The binder covers the exposed edges of a pair of β-strands, and the sheet face beside them, on a cupredoxin domain-containing protein from Paenactinomyces guangxiensis. All binding effects described here, like the structures behind them, are predicted by computation and have not been measured.

Target sequence: MEYKAKISGMEVEAYRWDPGTIVVQKGESIRLHLHGLHGKVHRFSSPGLNIKGMVKKGEITTVTFQPNRNGTFELICHDHLTPETHGPMIGYITVINP

Starting binder, an 80-residue minibinder: QEVVIIMYDYAKKFKDPDEPTYRIMKVKNYNFLIVEIFEKGKLKVIFLKPGTTIKEAKKFVKENYGITKREKYKSKIYIN

This is the structural model for those sequences.
């Protein structure tokens, strides 16, 4: 996604995950705290890890999961899928051996 | 393990548009670093060889990508 804030005198929005990459261990119980700093709502999922939920601006949503296989799995905000909706907003959860 | 992730509008920071940036993450309990390169809205993730120092990671990014602007993670501000 390309971002051009204020160069042209026009404001733009661009959403991202911070961090962009989360590294966890296989078999580890993970408590993920998602903070909605900006954006009215973020409906998120990581289908490969069976994660989904929603976080509203100014709120924290907590999800728990326990990964059972190694790999890199997408974490997607569905409210920001394209440049026209100020995305794509894709992060990663990487599962490695202990 | 407790993990914090923030969803934010990075345009609100009034960063230099189009200037590529990078960040370096130390993976807890492991001897390797991750470099996140952010350029033109795209995120590239690079796992560095075990034992690579932060100084070496900075040199790697400069030499291979020409990027010198390092950012800190915003999530570190919200971690207690």
């Amino acid at each position: 996604m390309e971002y051009k804030a204020k160069i042209s005198g026009m404001e733009v929005e661009a959403y991202r995950w911070d961090p962009g990459t989360i590294v966890v261990q296989k078999g580890e119980s993970i408590r993920l705290h998602l903070h909605g700093l900006h954006g009215k709502v973020h409906r998120f999922s990581s289908p490969g890890l069976n994660i989904k939920g929603m976080v509203k601006k100014g709120e924290i949503t907590t999800v728990t999961f326990q990964p059972n296989r190694n790999g890199t799995f997408e974490l997607i905000c569905h409210d920001h899928l394209t440049p026209e909706t100020h995305g794509p907003m894709i992060g990663y959860i990487t599962v490695i051996n202990p | 393990q407790e993990v914090v992730i923030i969803m934010y509008d990075y345009a609100k920071k009034f960063k230099d548009p189009d200037e590529p940036t990078y960040r370096i993450m130390k993976v807890k309990n492991y001897n390797f670093l991750i470099v996140e390169i952010f350029e033109k809205g795209k995120l590239k993730v690079i796992f560095l060889k075990p034992g690579t120092t932060i100084k070496e990671a900075k040199k790697f990014v400069k030499e291979n990508y020409g990027i010198t602007k390092r950012e800190k993670y915003k999530s570190k501000i919200y971690i207690n």

The binder's first strand forms backbone hydrogen bonds with target S29 to H38 on one side and target A14 to D18 on the other. Binder I5 lies in a hydrophobic patch formed by target W17, P19, I22, L32 and L34, and binder M7 occupies a pocket lined by target W17, L34, H42, V55 and M89. Each round mutates the binder and is compared with the baseline, the best design so far, which is initially the starting sequence.

Round 1 makes M7->Y and P17->K, and predicted affinity falls. Binder Y7 leaves the pocket and settles against target P19, I22, L32 and L75, about where I5 was. The first strand has slid two residues along the target, changing its register, and binder Q1 loses its contacts. The pocket may suit flexible methionine better than a rigid ring. Binder K17, in a loop, finds no lasting partner.

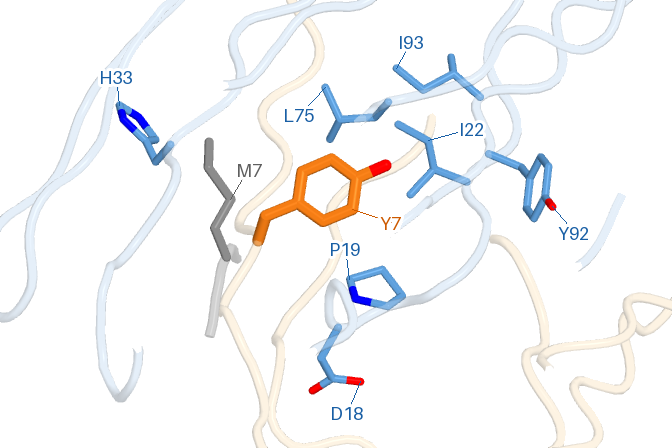
M7->Y near target P19, I22 and L75, with the old side chain in gray, the new one in orange and target residues in blue. Only one of the repeated predictions is pictured each time, with dashes for its possible hydrogen bonds; the text goes by what most predictions agree on, which may be fewer bonds.

Round 2 pairs E2->W with M7->Y and is predicted to weaken binding. Binder Y7 moves to the same patch as before. Binder W2 rests against target S29, I30, R31 and T64, but cannot make the salt bridge that E2 had with target R31.

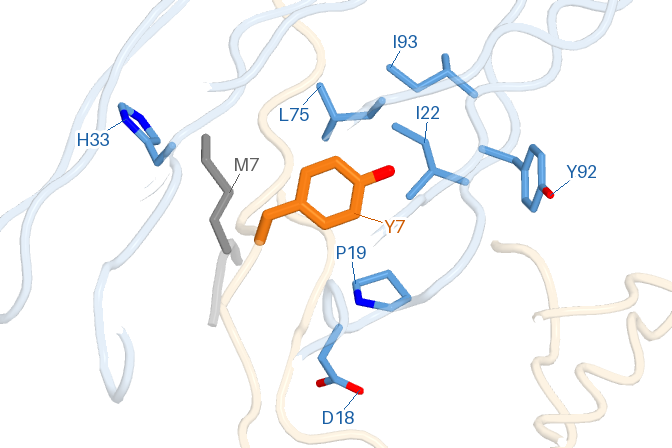
M7->Y with target D18, P19, I22 and L75.

With Y10->M and E36->L in round 3, the binder is far less likely to bind, by the model, and has no reliable placement. In the baseline, binder Y10 leans on target A14 and R16, while E36, on the third strand, hydrogen-bonds to the backbone of target G20 and T21. A leucine side chain cannot form those bonds, which may contribute.

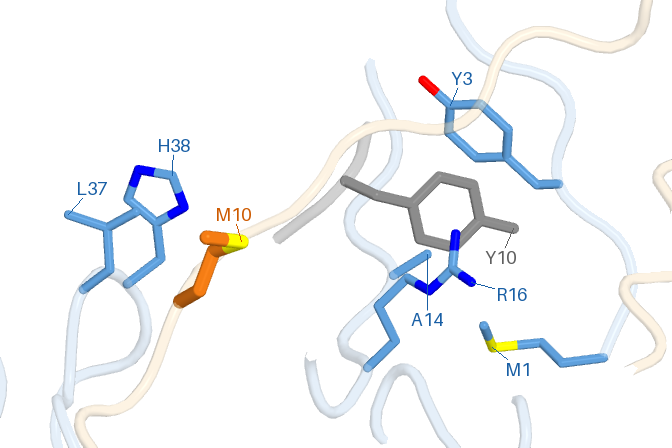
Y10->M with target A14, R16, L37 and H38.

Round 4 introduces K12->I and R23->H, and predicted binding is reduced. As the strand slides, binder position 12 trades target H38 for contact with R16 and a backbone bond to A14. On the second strand, binder H23 loses arginine's salt bridge with target D18, a plausible cost of substituting a shorter, mostly neutral side chain.

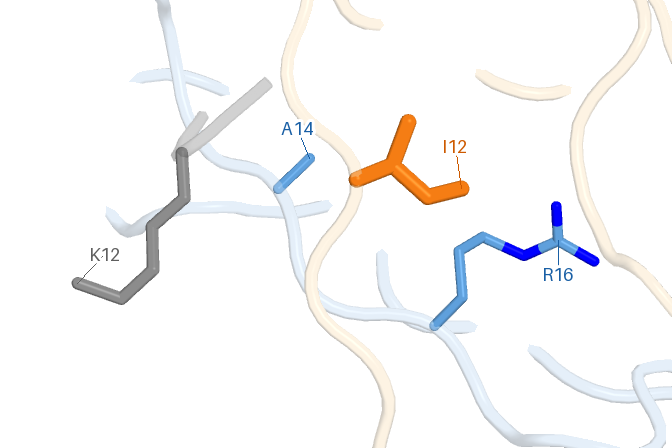
K12->I with target A14 and R16.

Round 5, M25->Y with F32->L, is expected to give a weaker binder. Binder M25 touched target T21, whereas Y25 lies against P19 and G20 and hydrogen-bonds to the G20 backbone. Binder position 32 stays clear of the target. The strand slides again, and the local contacts alone do not explain the decline.

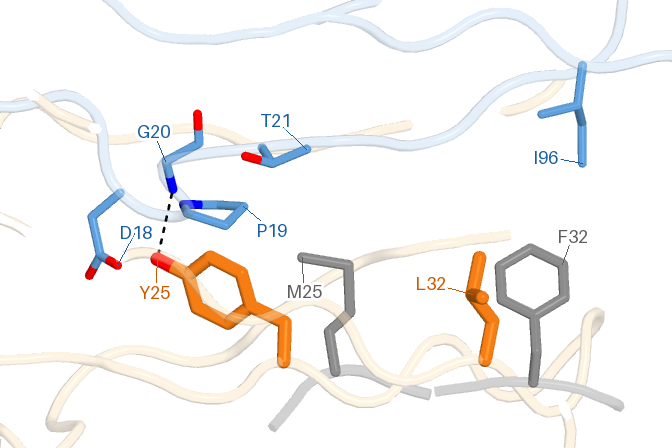
M25->Y and F32->L, with target P19, G20, T21 and I96.

After V3->I and A11->S in round 6, predicted binding is essentially unchanged, and neither mutation is kept. Binder I3 retains valine's contacts with target I22, I30 and L32, so either branched side chain seems to fit, although binder I5 loses touch with I22. Binder S11 exchanges alanine's contacts with target V12 and E13 for a hydrogen bond to the V12 backbone.

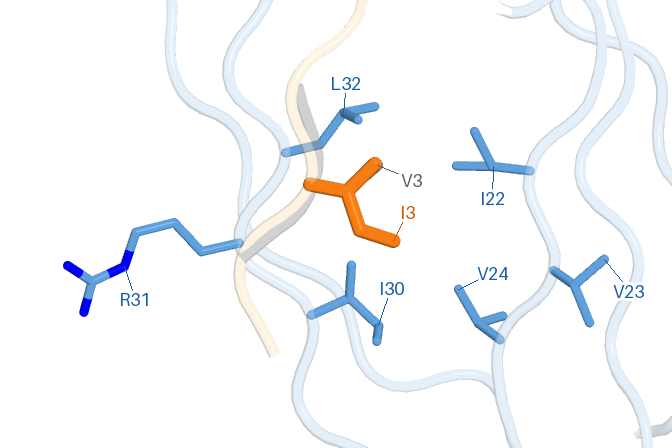
V3->I with target I22, I30 and L32.

Round 7 combines I5->M, D9->Q and Y73->E, and predicted affinity drops. In the slid register, binder M5 keeps only target I22 from isoleucine's patch. Binder position 9 moves from beside target E13 to the W17/M89 pocket, where glutamine hydrogen-bonds to H42 but may be too polar for the surroundings. Binder E73 loses the ring's contacts with target D18 and P19.

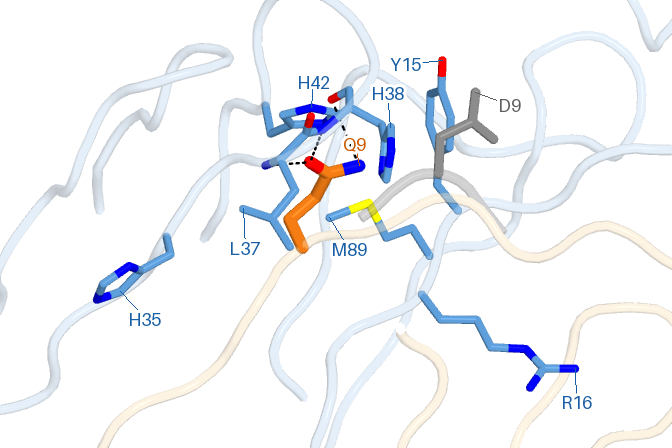
D9->Q with target H35, L37, H38, H42 and M89.

Round 8 makes V3->A, M7->Y and F32->Y, and is predicted to weaken binding sharply. The model cannot settle on a complex. Alanine offers less surface than binder V3 did to target I22, I30 and L32, perhaps compounding the loss of M7 from its pocket. Binder F32 had no stable target contact to lose.

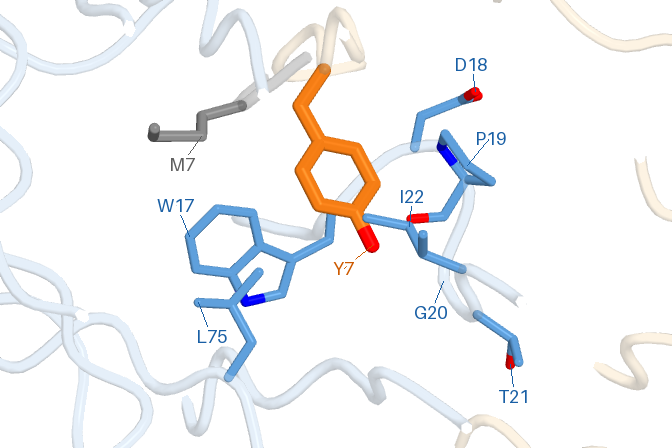
M7->Y with target W17, P19, I22 and L75.

Y10->F, F14->W and K40->Y make up round 9, and the result is less likely to bind, by the model. The strand slides, moving the backbone bond of binder position 10 from target A14 to R16. Binder W14 pairs with the backbone of target V12 and touches A14, where F14 hardly reached the target. Binder position 40 remains out of contact. No one contact accounts for the outcome.

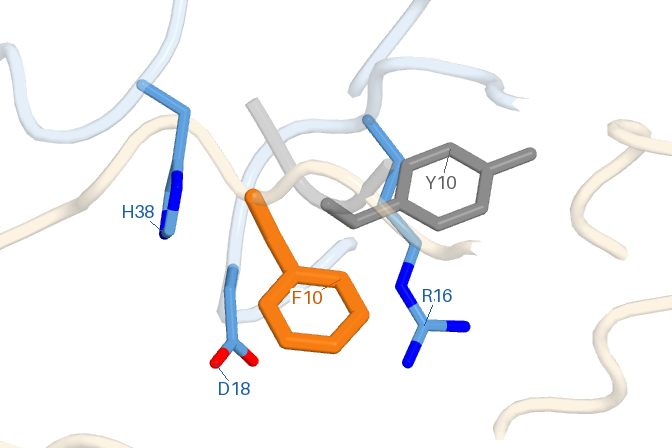
Y10->F with target R16, D18 and H38.

In round 10, M7->D, D9->I and Y78->I reduce predicted binding. The binder adopts a different pose, with I9 against target W17, I22 and L32, while D7 only grazes L32 and H33. A carboxylate is probably a poor match for the hydrophobic pocket M7 occupied. Binder position 78, in a helix, is marginal to the interface before and after.

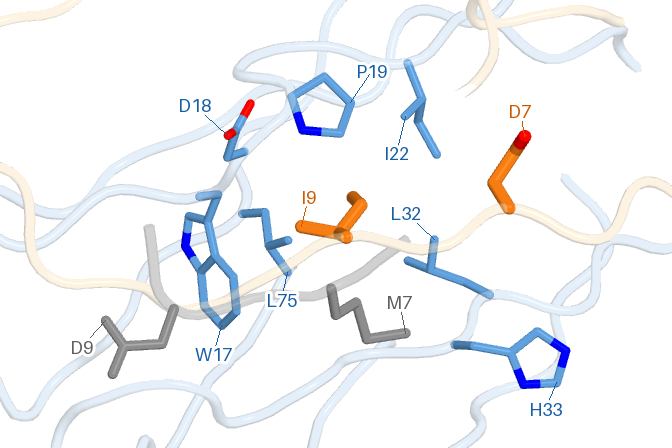
D9->I and M7->D with target W17, I22, L32 and H33.

Round 11 tests Y8->W and M25->L, giving what is expected to be a weaker binder. Binder Y8 lay against target R16, D18, L37 and H38. After the strand slides, W8 touches H35 and L37 and bonds to the D18 backbone, so the larger ring may fit poorly at the original site. Binder L25 preserves the contact with target T21.

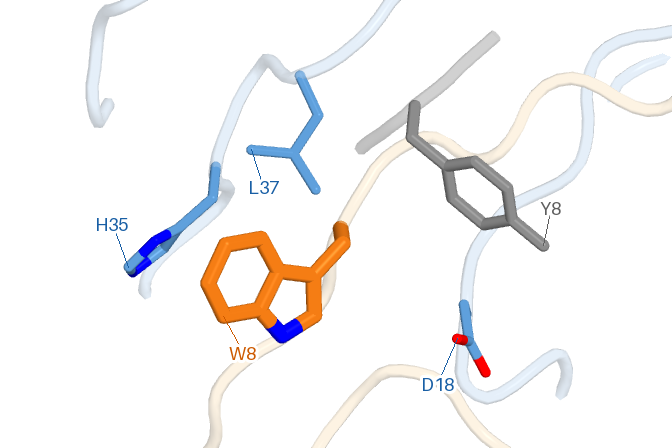
Y8->W with target D18, H35 and L37.

Round 12 brings Y8->Q and I34->W. Predicted affinity falls steeply, and no dependable pose emerges. Glutamine lacks the broad ring that binder Y8 presents to target R16, L37 and H38. Tryptophan may also crowd the third strand, where binder I34 only brushed target T21 and V23.

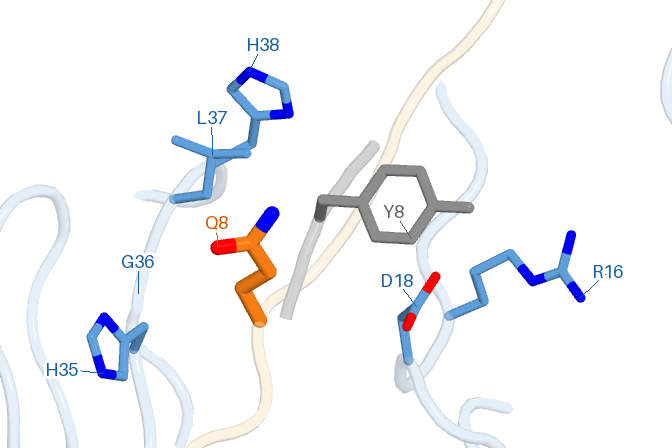
Y8->Q with target R16, D18, L37 and H38.

For K40->H and K42->F in round 13, predicted binding is reduced. Neither binder lysine had a persistent target contact. H40 gains none, while F42 reaches target P83 and P88. The pose shifts, however, separating binder I5, Y10 and A11 from target P19, A14 and V12, respectively. The peripheral gain may come at the first strand's expense.

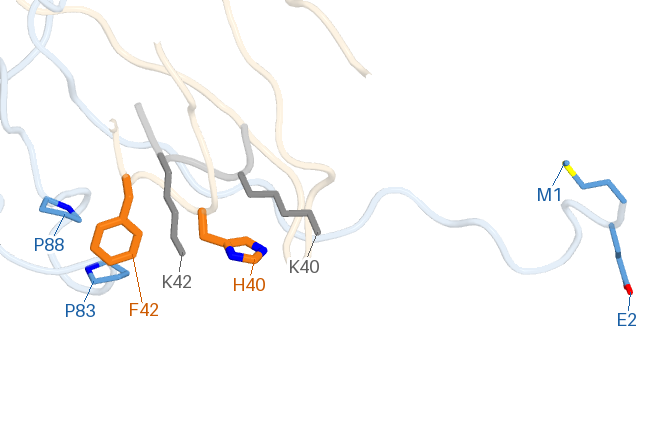
K42->F and K40->H, with target P83 and P88.

Round 14 makes M7->P and P17->D and is predicted to weaken binding. Binder P7 leaves the pocket for target I22 and L34, with backbone pairing only to H35. Proline has no amide hydrogen to donate, a likely handicap within a strand. Binder D17 adds hydrogen bonds to target S8 and the G9 backbone, apparently without compensating.

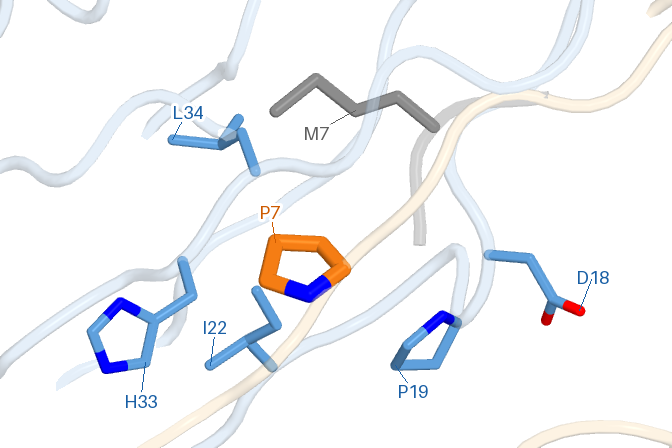
M7->P with target I22, H33 and L34.

K15->W and F47->G, in round 15, leave a design that is much less likely to bind, by the model, with no trustworthy pose. Binder K15 only skimmed target Y3, whereas F47, on the fourth strand, rested on target T94. Glycine removes that contact and could destabilize the binder's own sheet.

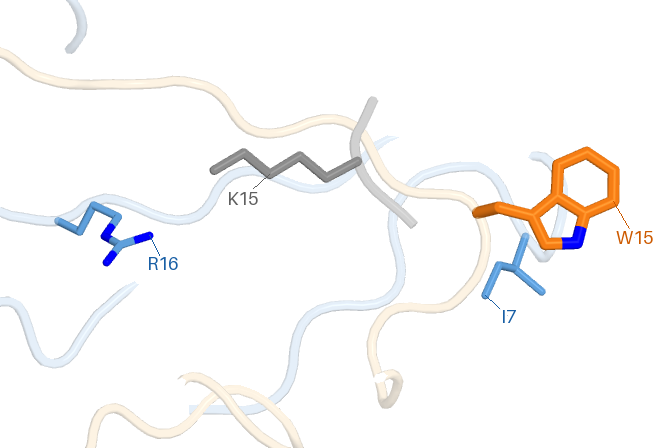
K15->W with target I7 and R16.

Round 16 makes Y10->V and G41->L, and predicted affinity rises, so this becomes the baseline. The strand slides by two residues here too. Binder V10 leaves target A14 to pair with the R16 backbone and touch R16 and D18, roughly where Y8 was. Binder L41 adds a loop contact with target P83. Valine favors strands and may suit this register better than the phenylalanine of round 9, though the accompanying mutations differ. The slide leaves binder D9 at the pocket, hydrogen-bonded to target H42.

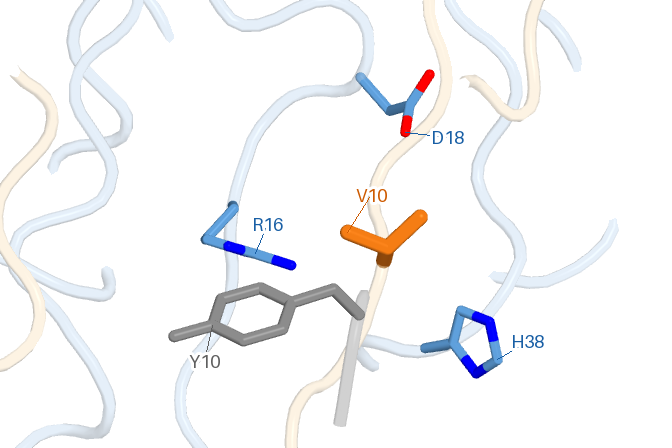
Y10->V with target R16, D18 and H38.

Round 17 adds D9->L and A11->K. Predicted binding is improved, and both carry forward. Binder L9 gives up aspartate's polar bonds and nestles among target W17, L34, H42, V55 and M89, the same residues that first surrounded M7. This probably restores a hydrophobic anchor. Binder K11 keeps alanine's contacts with target Y15 and H38 and adds a salt bridge to E13, so either mutation could be responsible.

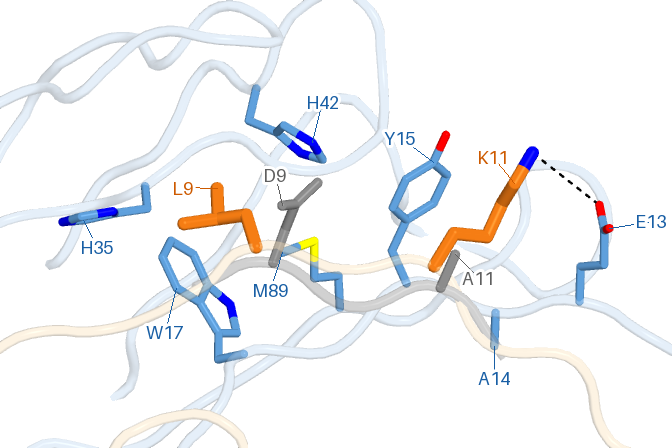
D9->L and A11->K with target E13, Y15, W17, H42 and M89.

With I6->N, F14->Y and P17->V, round 18 is expected to be a stronger binder and replaces the baseline. Binder N6 stays against target H35 and now hydrogen-bonds to it. Binder Y14 keeps its backbone pairing with target V12, while its side chain reaches R16 and forms a hydrogen bond. Binder V17, which has the amide hydrogen that proline lacks, pairs with the backbone of target M10. Neighboring binder D16 also gains a bond to the target G9 backbone. The separate contributions are unresolved.

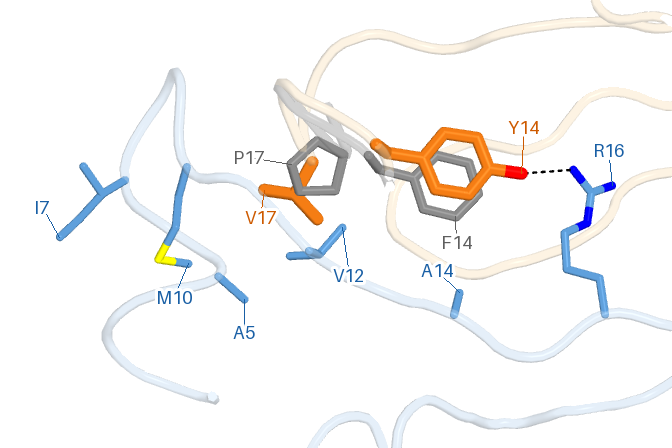
F14->Y and P17->V with target M10, V12, A14 and R16.

Round 19 makes Y14->R and Y73->R, and predicted affinity falls sharply, so the baseline stays. Binder R14 keeps the backbone pairing with target V12 but loses tyrosine's hold on R16, whose positive charge may repel it. Binder R73 forms a salt bridge with target D18 in place of the ring's contacts with D18 and P19. The pairing of binder V17 with target M10 also disappears.

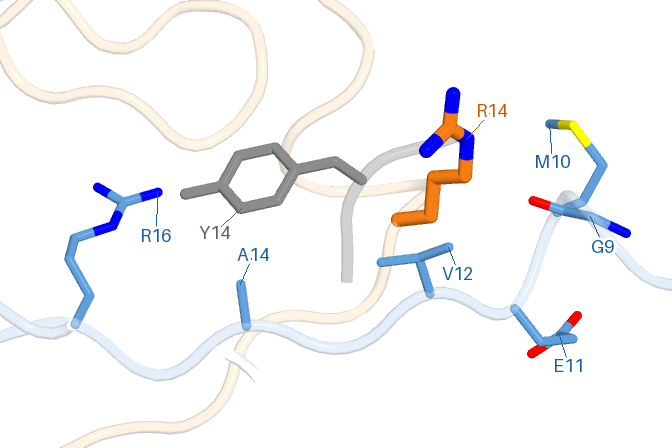
Y14->R with target M10, V12, A14 and R16.

The best design is that of round 18, carrying I6->N, D9->L, Y10->V, A11->K, F14->Y, P17->V and G41->L. It is expected to be a much stronger binder than the start, and its interface is modelled with confidence.

Final binder: QEVVINMYLVKKKYKDVDEPTYRIMKVKNYNFLIVEIFEKLKLKVIFLKPGTTIKEAKKFVKENYGITKREKYKSKIYIN

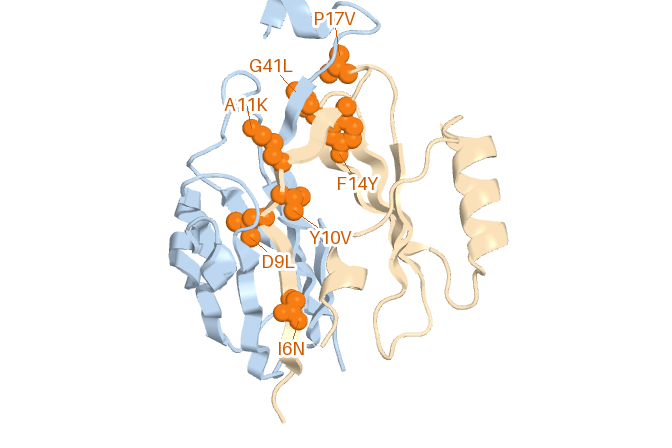
The whole final complex, with the target in pale blue, the binder in pale orange and the side chains that differ from the start as orange spheres.

For this target, the predictions favor a long binder strand that pairs with both exposed edges and continues toward target V12 and M10. In the final register, aliphatic side chains hold the center: binder V3 against target I30, I5 against I22 and L32, M7 in the W17/P19/L75 patch, and L9 in the pocket bounded by H42, V55 and M89. Compact V10 lies beside target R16 and L37. Around this core, the favored design has complementary polar groups, with binder N6 at target H35, K11 at E13 and Y14 at R16, plus a free backbone amide at position 17. It also retains binder Y8, the R23 salt bridge to target D18, the E36 bonds to G20 and T21, F47 against T94 and Y73 against P19, and adds L41 against P83.

The predictions lean against charged or polar groups in the pocket, against tyrosine, aspartate or proline at binder position 7, against arginine facing target R16, and against giving up the binder's aromatic contacts at 8, 47 and 73. Because every round changes more than one residue, these preferences are inferences. The strand's register can also move, so each side chain is best chosen for the site it occupies in the new pose.